# Side-chain recognition in a minibinder against the KH-like domain of Der

The target is the KH-like domain of the GTPase Der from Campylobacter curvus: QKIQTSKLNEVIEEATKAHPIPREKGKSVKIYYAAQFGFAPPKIALIMNRPKCLHFSYKRYLINKLRQNFELSGVPIVLAPKKRG

The starting design is a 67-residue minibinder: SKERKLKILKARLKKAKNLKGFIDVSVDFTELRWDVEAEDNDKELIKEIKKAIKIAFAKIDEAKENQ

Backbone model:
Amino acid sequence: QKIQTSKLNEVIEEATKAHPIPREKGKSVKIYYAAQFGFAPPKIALIMNRPKCLHFSYKRYLINKLRQNFELSGVPIVLAPKKRG
Amino acid sequence: SKERKLKILKARLKKAKNLKGFIDVSVDFTELRWDVEAEDNDKELIKEIKKAIKIAFAKIDEAKENQ
């Protein structure tokens, strides 16, 4: 299934607004951009300032939001955090 | 100034020729939007940046479709 970039980024923005990414040692952890780069399973790149700080519990939160918004219940989703730049 | 940064980013978007270029500029637009929201809260400038981000996202989808 193809996920439109603008829709994907809207969902990610809403999710991080509703439940902010935990700060790491007082430093903000931000997702600037999300894009699909793979199918079956959906593979989503997240361009971040601190990709190593996107911990498992928050990844599960994002995956649940993606499943709800794109009707992917039961579908494995791969999140790939990547450093900006 | 943030208005100048926006003009520079718009020019970069026009000159971008591949997926990486479109992604890089969209990341920079997003950072600029957050800076304006935090420091200036200039609603018209924020609206203009959001519009530019939507254009950048559309170009990303077009680039992926043509591959």

The site centres on the target's strand residues Y32 and Y33, with A35, Q36 and I47 nearby. A target helix contributes T5, S6, N9 and E13, and loops supply the basic K2, K30 and R84.

The binder's helix 2 covers the tyrosines with I23, V27, T30 and W34, while its D28 and E31 form salt bridges with target R84. Helix 3 sets F57 and D61 against the target helix. All structures and binding effects described here are computed predictions, not laboratory measurements.

## Step 1: I23L+S26A+F57M

Predicted affinity decreases sharply with I23L+S26A+F57M. Binder L23 still meets target Y33, A26 rests against that ring, and M57 keeps the phenylalanine's partners. The contacts do not explain the loss, and the starting design remains the running best.

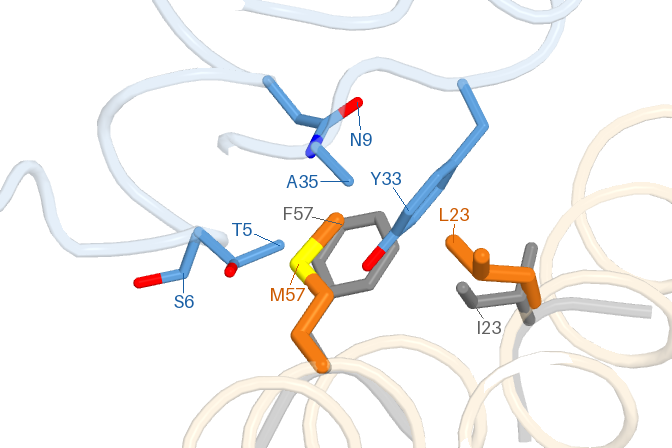
F57M and I23L are shown near target T5, N9 and Y33, with old side chains gray, new ones orange and target residues blue. Each close-up shows one of several predicted models, with close polar atoms joined by dashes; some don't hold up in repeat predictions, and the text doesn't count them.

## Step 2: F57M+D61E+E65A

F57M+D61E+E65A ranks far worse, and its bound position is uncertain. In the running best, binder D61 hydrogen-bonds to target T5, including its backbone, and binder E65 pairs with target K2. A longer acid may misalign the hydrogen bonds, and alanine cannot form the salt bridge, but neither effect is isolated.

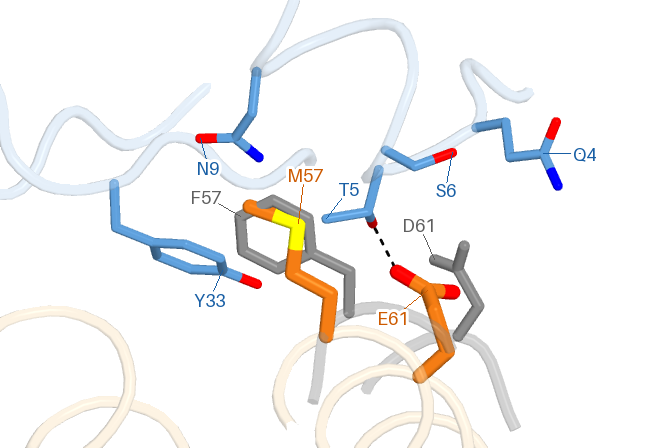
F57M and D61E appear beside target Q4, T5, S6, N9 and Y33.

## Step 3: V27G+W34F+F57M

With V27G+W34F+F57M, predicted affinity decreases greatly, and no reliable complex emerges. Binder V27 ordinarily touches target Y32, I47 and R84, while binder W34 covers target K30 and Y32. Shrinking both may strip too much nonpolar surface from around that tyrosine.

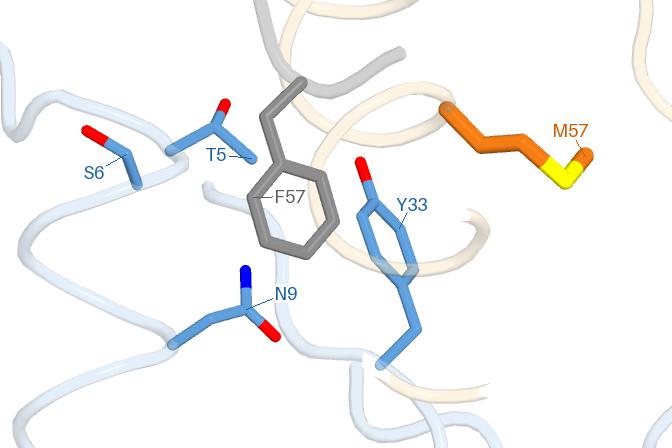
F57M is overlaid on the earlier design's pose, near target T5, S6, N9 and Y33.

## Step 4: K5E+W34F+E65A

The K5E+W34F+E65A variant ranks far worse and cannot be placed with confidence. Binder K5, on helix 1, has no lasting target contact to lose. The smaller ring at position 34, the removal of the acid facing target K2, or an indirect effect of the charge reversal could each contribute.

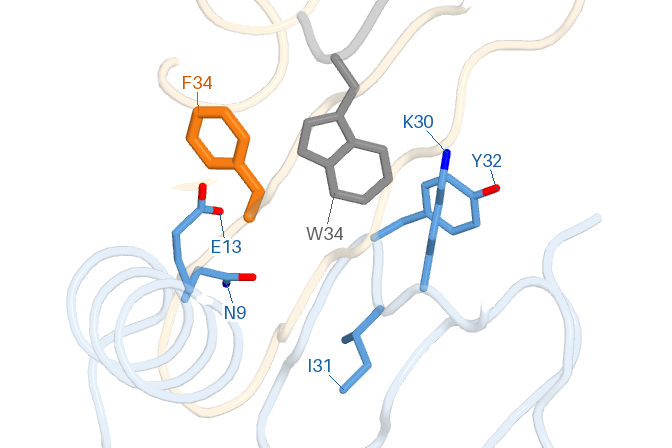
W34F is superimposed on the earlier pose, beside target K30, I31 and Y32.

## Step 5: V27M+E31V+W34A

A large decrease in predicted affinity follows V27M+E31V+W34A. Binder M27 meets target Y33 and R84 but gives up Y32 and I47. Binder V31 touches target Y32 and R84 but cannot form the salt bridge, and A34 keeps its partners with far less surface. Binder I23 and I60 also lose target Y33, suggesting that the helices sit differently.

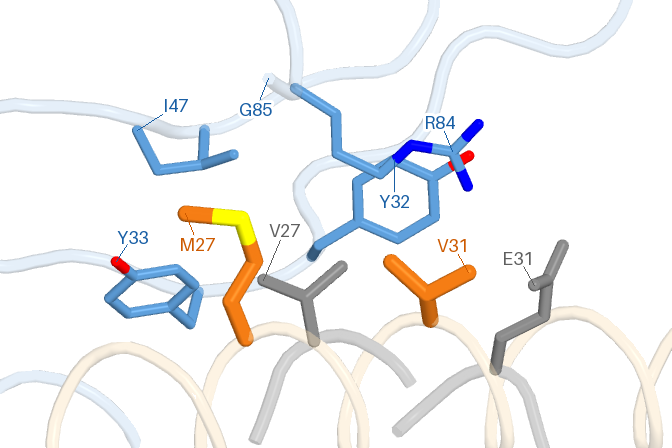
V27M and E31V are drawn with target Y32, Y33, I47 and R84.

## Step 6: E31F+W34M+E65A

E31F+W34M+E65A ranks far worse, with no dependable binding geometry. It removes acids that pair with target R84 and K2, along with the ring over target K30 and Y32. Poorer charge complementarity with the basic loops is a plausible part of the cause.

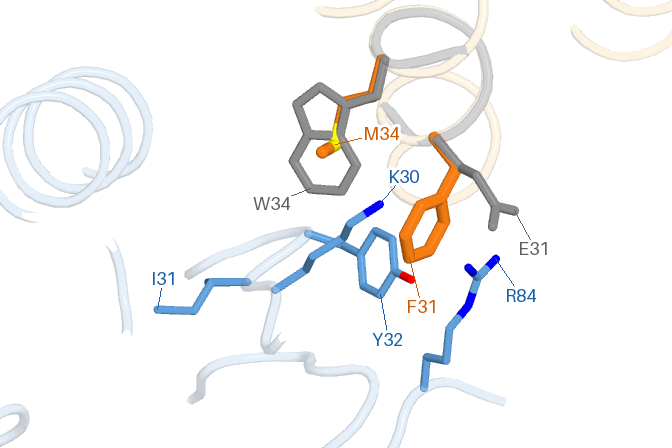
E31F and W34M are laid onto the earlier pose, near target K30, Y32 and R84.

## Step 7: V27G

Predicted affinity decreases with V27G alone. Where valine rests against target Y32, I47 and R84, glycine only grazes Y32, Y33 and R84, and binder I60 loses target Y33. New contacts, including a backbone hydrogen bond between binder D24 and target R84, apparently cannot replace the missing side chain. Glycine may also loosen the helix.

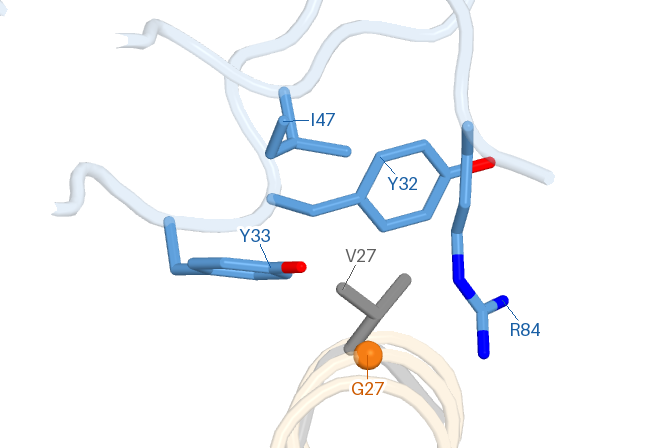
V27G is shown among target Y32, Y33, I47 and R84.

## Step 8: F57H+I60R+K64L

F57H+I60R+K64L ranks far worse, and its placement is unresolved. Polar side chains replace binder F57 and I60, both nonpolar neighbours of target Y33, and leucine cannot reproduce the hydrogen bond from binder K64 to the target Q36 backbone. Any of these changes could matter. The starting design is still the running best.

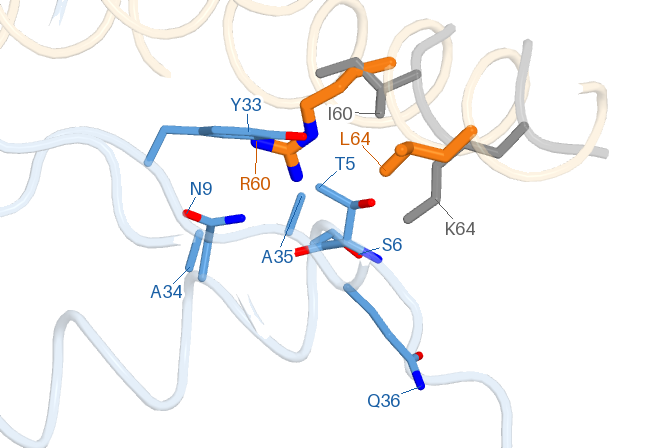
K64L and I60R are overlaid on the earlier pose, with target T5, Y33 and Q36.

## Step 9: T30S

Predicted affinity increases with T30S, which enters the running best. Serine keeps the contact with target Y32 and adds a hydrogen bond to its backbone. Without threonine's methyl group, the hydroxyl is probably freer to turn toward the strand.

The surroundings adjust as well. Binder K50 replaces R33 as the salt-bridge partner of target E13. Binder V27 and I60 gain target Y33 and T5, respectively, while binder K64 loses its bond to target Q36.

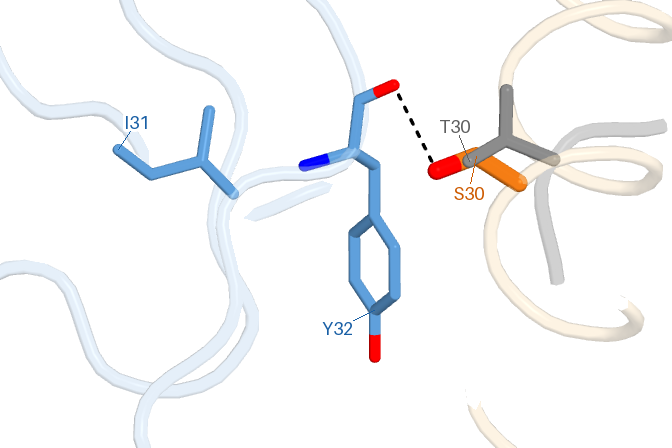
T30S appears next to target I31 and Y32.

## Step 10: R33K+W34F+F57M

R33K+W34F+F57M ranks better and is carried forward. Binder K33 forms a salt bridge with target E13, where the arginine has no steady partner. Binder F34 still covers target K30 and Y32, though without tryptophan's hydrogen bond to the target I31 backbone. Binder M57 retains target S6, N9 and Y33, while binder D61 loses some of its hold on target T5.

The salt bridge may supply the gain, but R33K is not tested alone. W34F and F57M both occur in earlier losing variants, so those losses probably depend on the accompanying substitutions or on the T30 background.

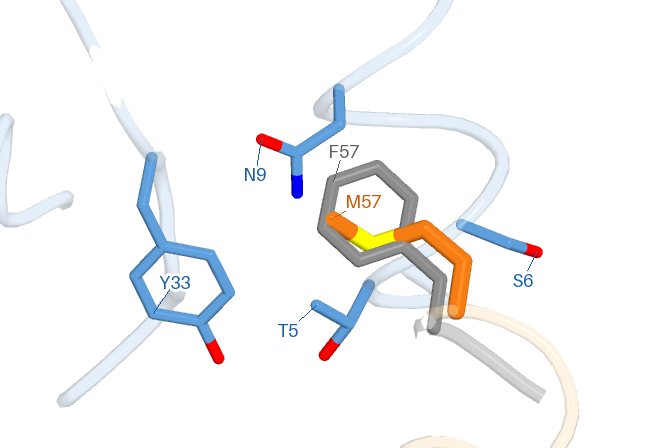
F57M is drawn against target T5, S6, N9 and Y33.

## Step 11: I23L+S26L+K64I

With I23L+S26L+K64I, predicted affinity decreases steeply. Both leucines contact target Y33, but binder M57 and I60 lose that ring, and binder K33 loses its salt bridge. Binder K64, here hydrogen-bonded to target T5, gives way to an isoleucine that only brushes target K2 and T5. Weaker anchoring of helix 3 is a reasonable reading.

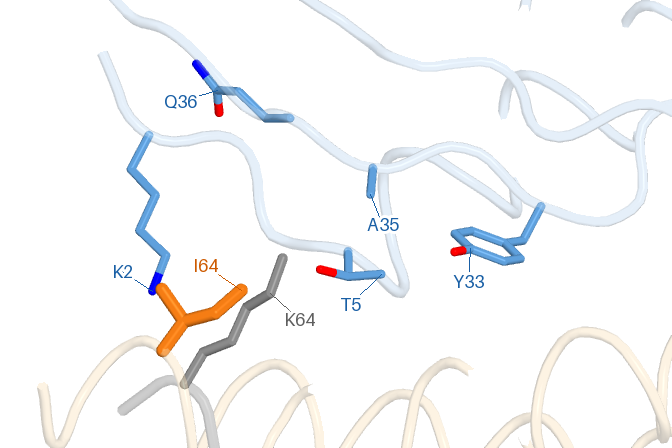
K64I is shown near target K2, T5 and Q36.

## Step 12: S26I+K33R+M57L

S26I+K33R+M57L leaves predicted affinity essentially unchanged and is not kept. Binder I26 settles against target Y33 as binder V27 loses it, and binder R33 makes only marginal contact with target E13. Binder L57 keeps methionine's partners. Small gains and losses may cancel.

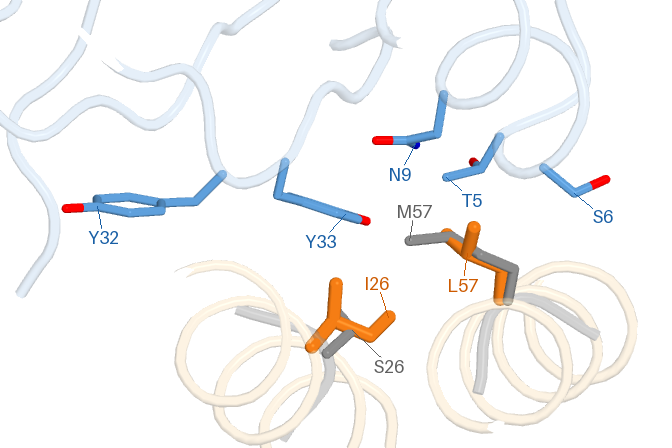
M57L and S26I appear with target S6, N9, Y32 and Y33.

## Step 13: K20S

K20S ranks worse, so lysine stays. Neither side chain makes persistent contact with the target from this helix 2 position, and the interface offers no explanation. An effect on helix stability or overall charge is possible.

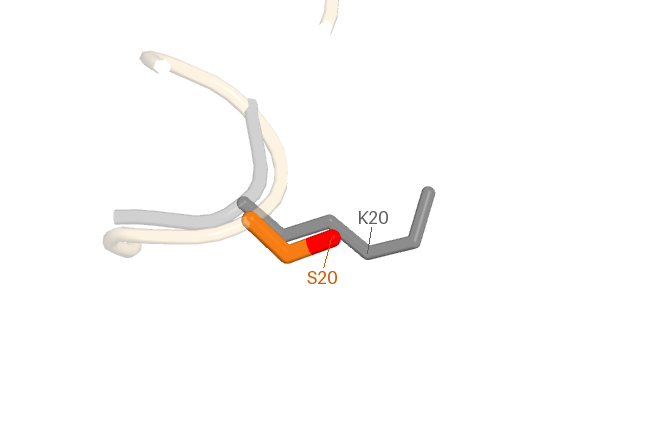
K20S is shown with no target residue close enough to draw.

## Step 14: S30D

Predicted affinity decreases greatly with S30D, and the complex is no longer reliably modelled. Binder S30 hydrogen-bonds to the target Y32 backbone. Aspartate lacks a hydroxyl donor and brings a charge that is probably costly to bury there. Serine is retained.

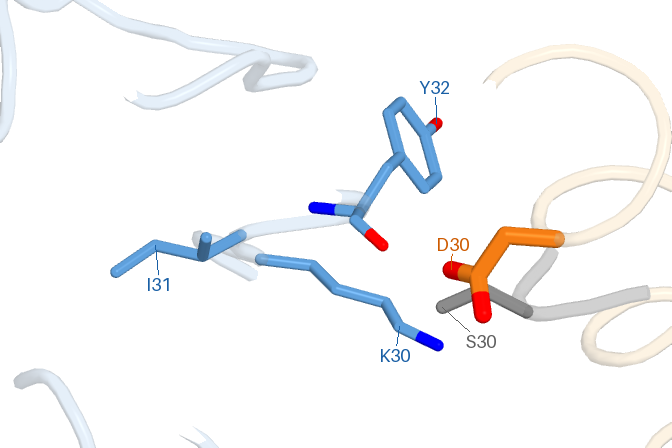
S30D is drawn beside target K30, I31 and Y32.

## Step 15: I23F+S26L+I53M

I23F+S26L+I53M ranks better and becomes the running best. Binder F23 reaches target A35 as well as Y33, and binder L26 rests on target Y33, which serine only skims. Binder M53 lightly touches target Y32. Elsewhere, binder F34 gains target I31, and binder M57 and D61 add contacts with target T5, although M57 leaves target Y33 and binder K33 loses its salt bridge.

Broader nonpolar coverage of the strand likely helps, but no single substitution can take the credit. S26L also occurs in step 11, so it does not guarantee a gain.

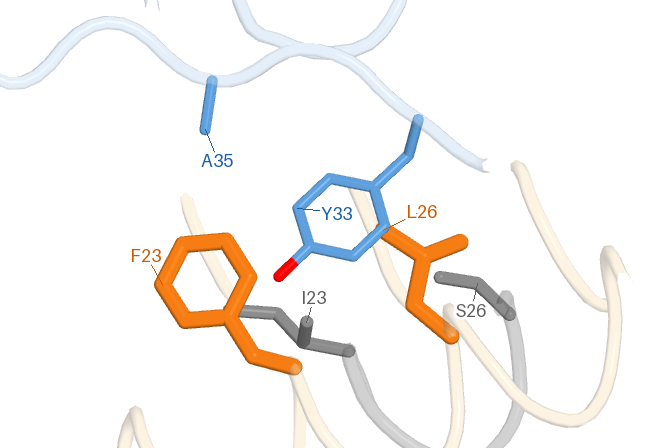
I23F and S26L are shown with target Y33 and A35.

## Step 16: V27W

V27W ranks about the same, and valine stays. Tryptophan extends to target I47 and M48, and binder K33 regains target E13. However, binder E31 loses its salt bridge with target R84, and binder E37 approaches the like-charged target E13. Electrostatic costs may offset the added surface.

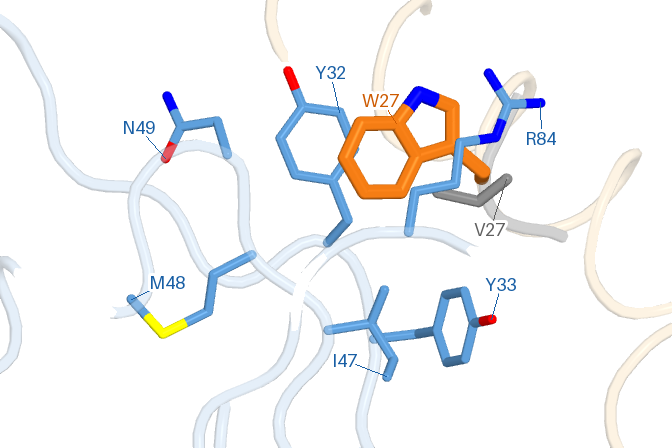
V27W appears among target Y32, Y33, I47, M48 and R84.

## The final design

The overall best is the design from step 15: SKERKLKILKARLKKAKNLKGFFDVLVDFSELKFDVEAEDNDKELIKEIKKAMKIAMAKIDEAKENQ

It carries I23F+S26L+T30S+R33K+W34F+I53M+F57M, ranks far better than the start, and has a confidently predicted interface.

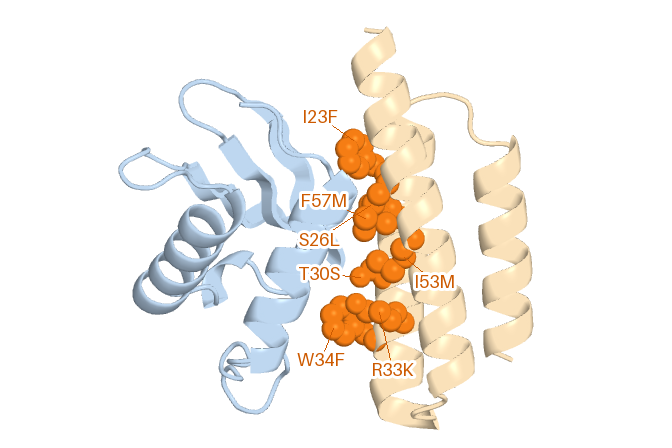
The whole final complex shows the target in pale blue and the binder in pale orange, with side chains that differ from the start as orange spheres.

## What this target wants from a binder

The predictions favor nonpolar cover over target Y32 and Y33, supplied by binder F23, L26, V27 and F34. Position 27 appears to need a side chain, though tryptophan offers no net advantage over valine. Within this patch, position 30 favors a small hydroxyl that reaches the target backbone: serine ranks above threonine and far above aspartate. Position 57, against the target helix, accepts phenylalanine, methionine or leucine in suitable combinations.

Around this core, the favored design keeps polar partners. Binder D28 and E31 pair with target R84, and binder K50 with target E13. Binder D61 hydrogen-bonds to target T5, and binder K64 to the target Q36 backbone.

Single substitutions argue against V27G, S30D and K20S, the last despite its lack of target contact. Every variant that carries I23L or E65A, or makes binder E31 or K64 nonpolar, also ranks far worse. Those changes occur only in combinations, so the case against each is less certain.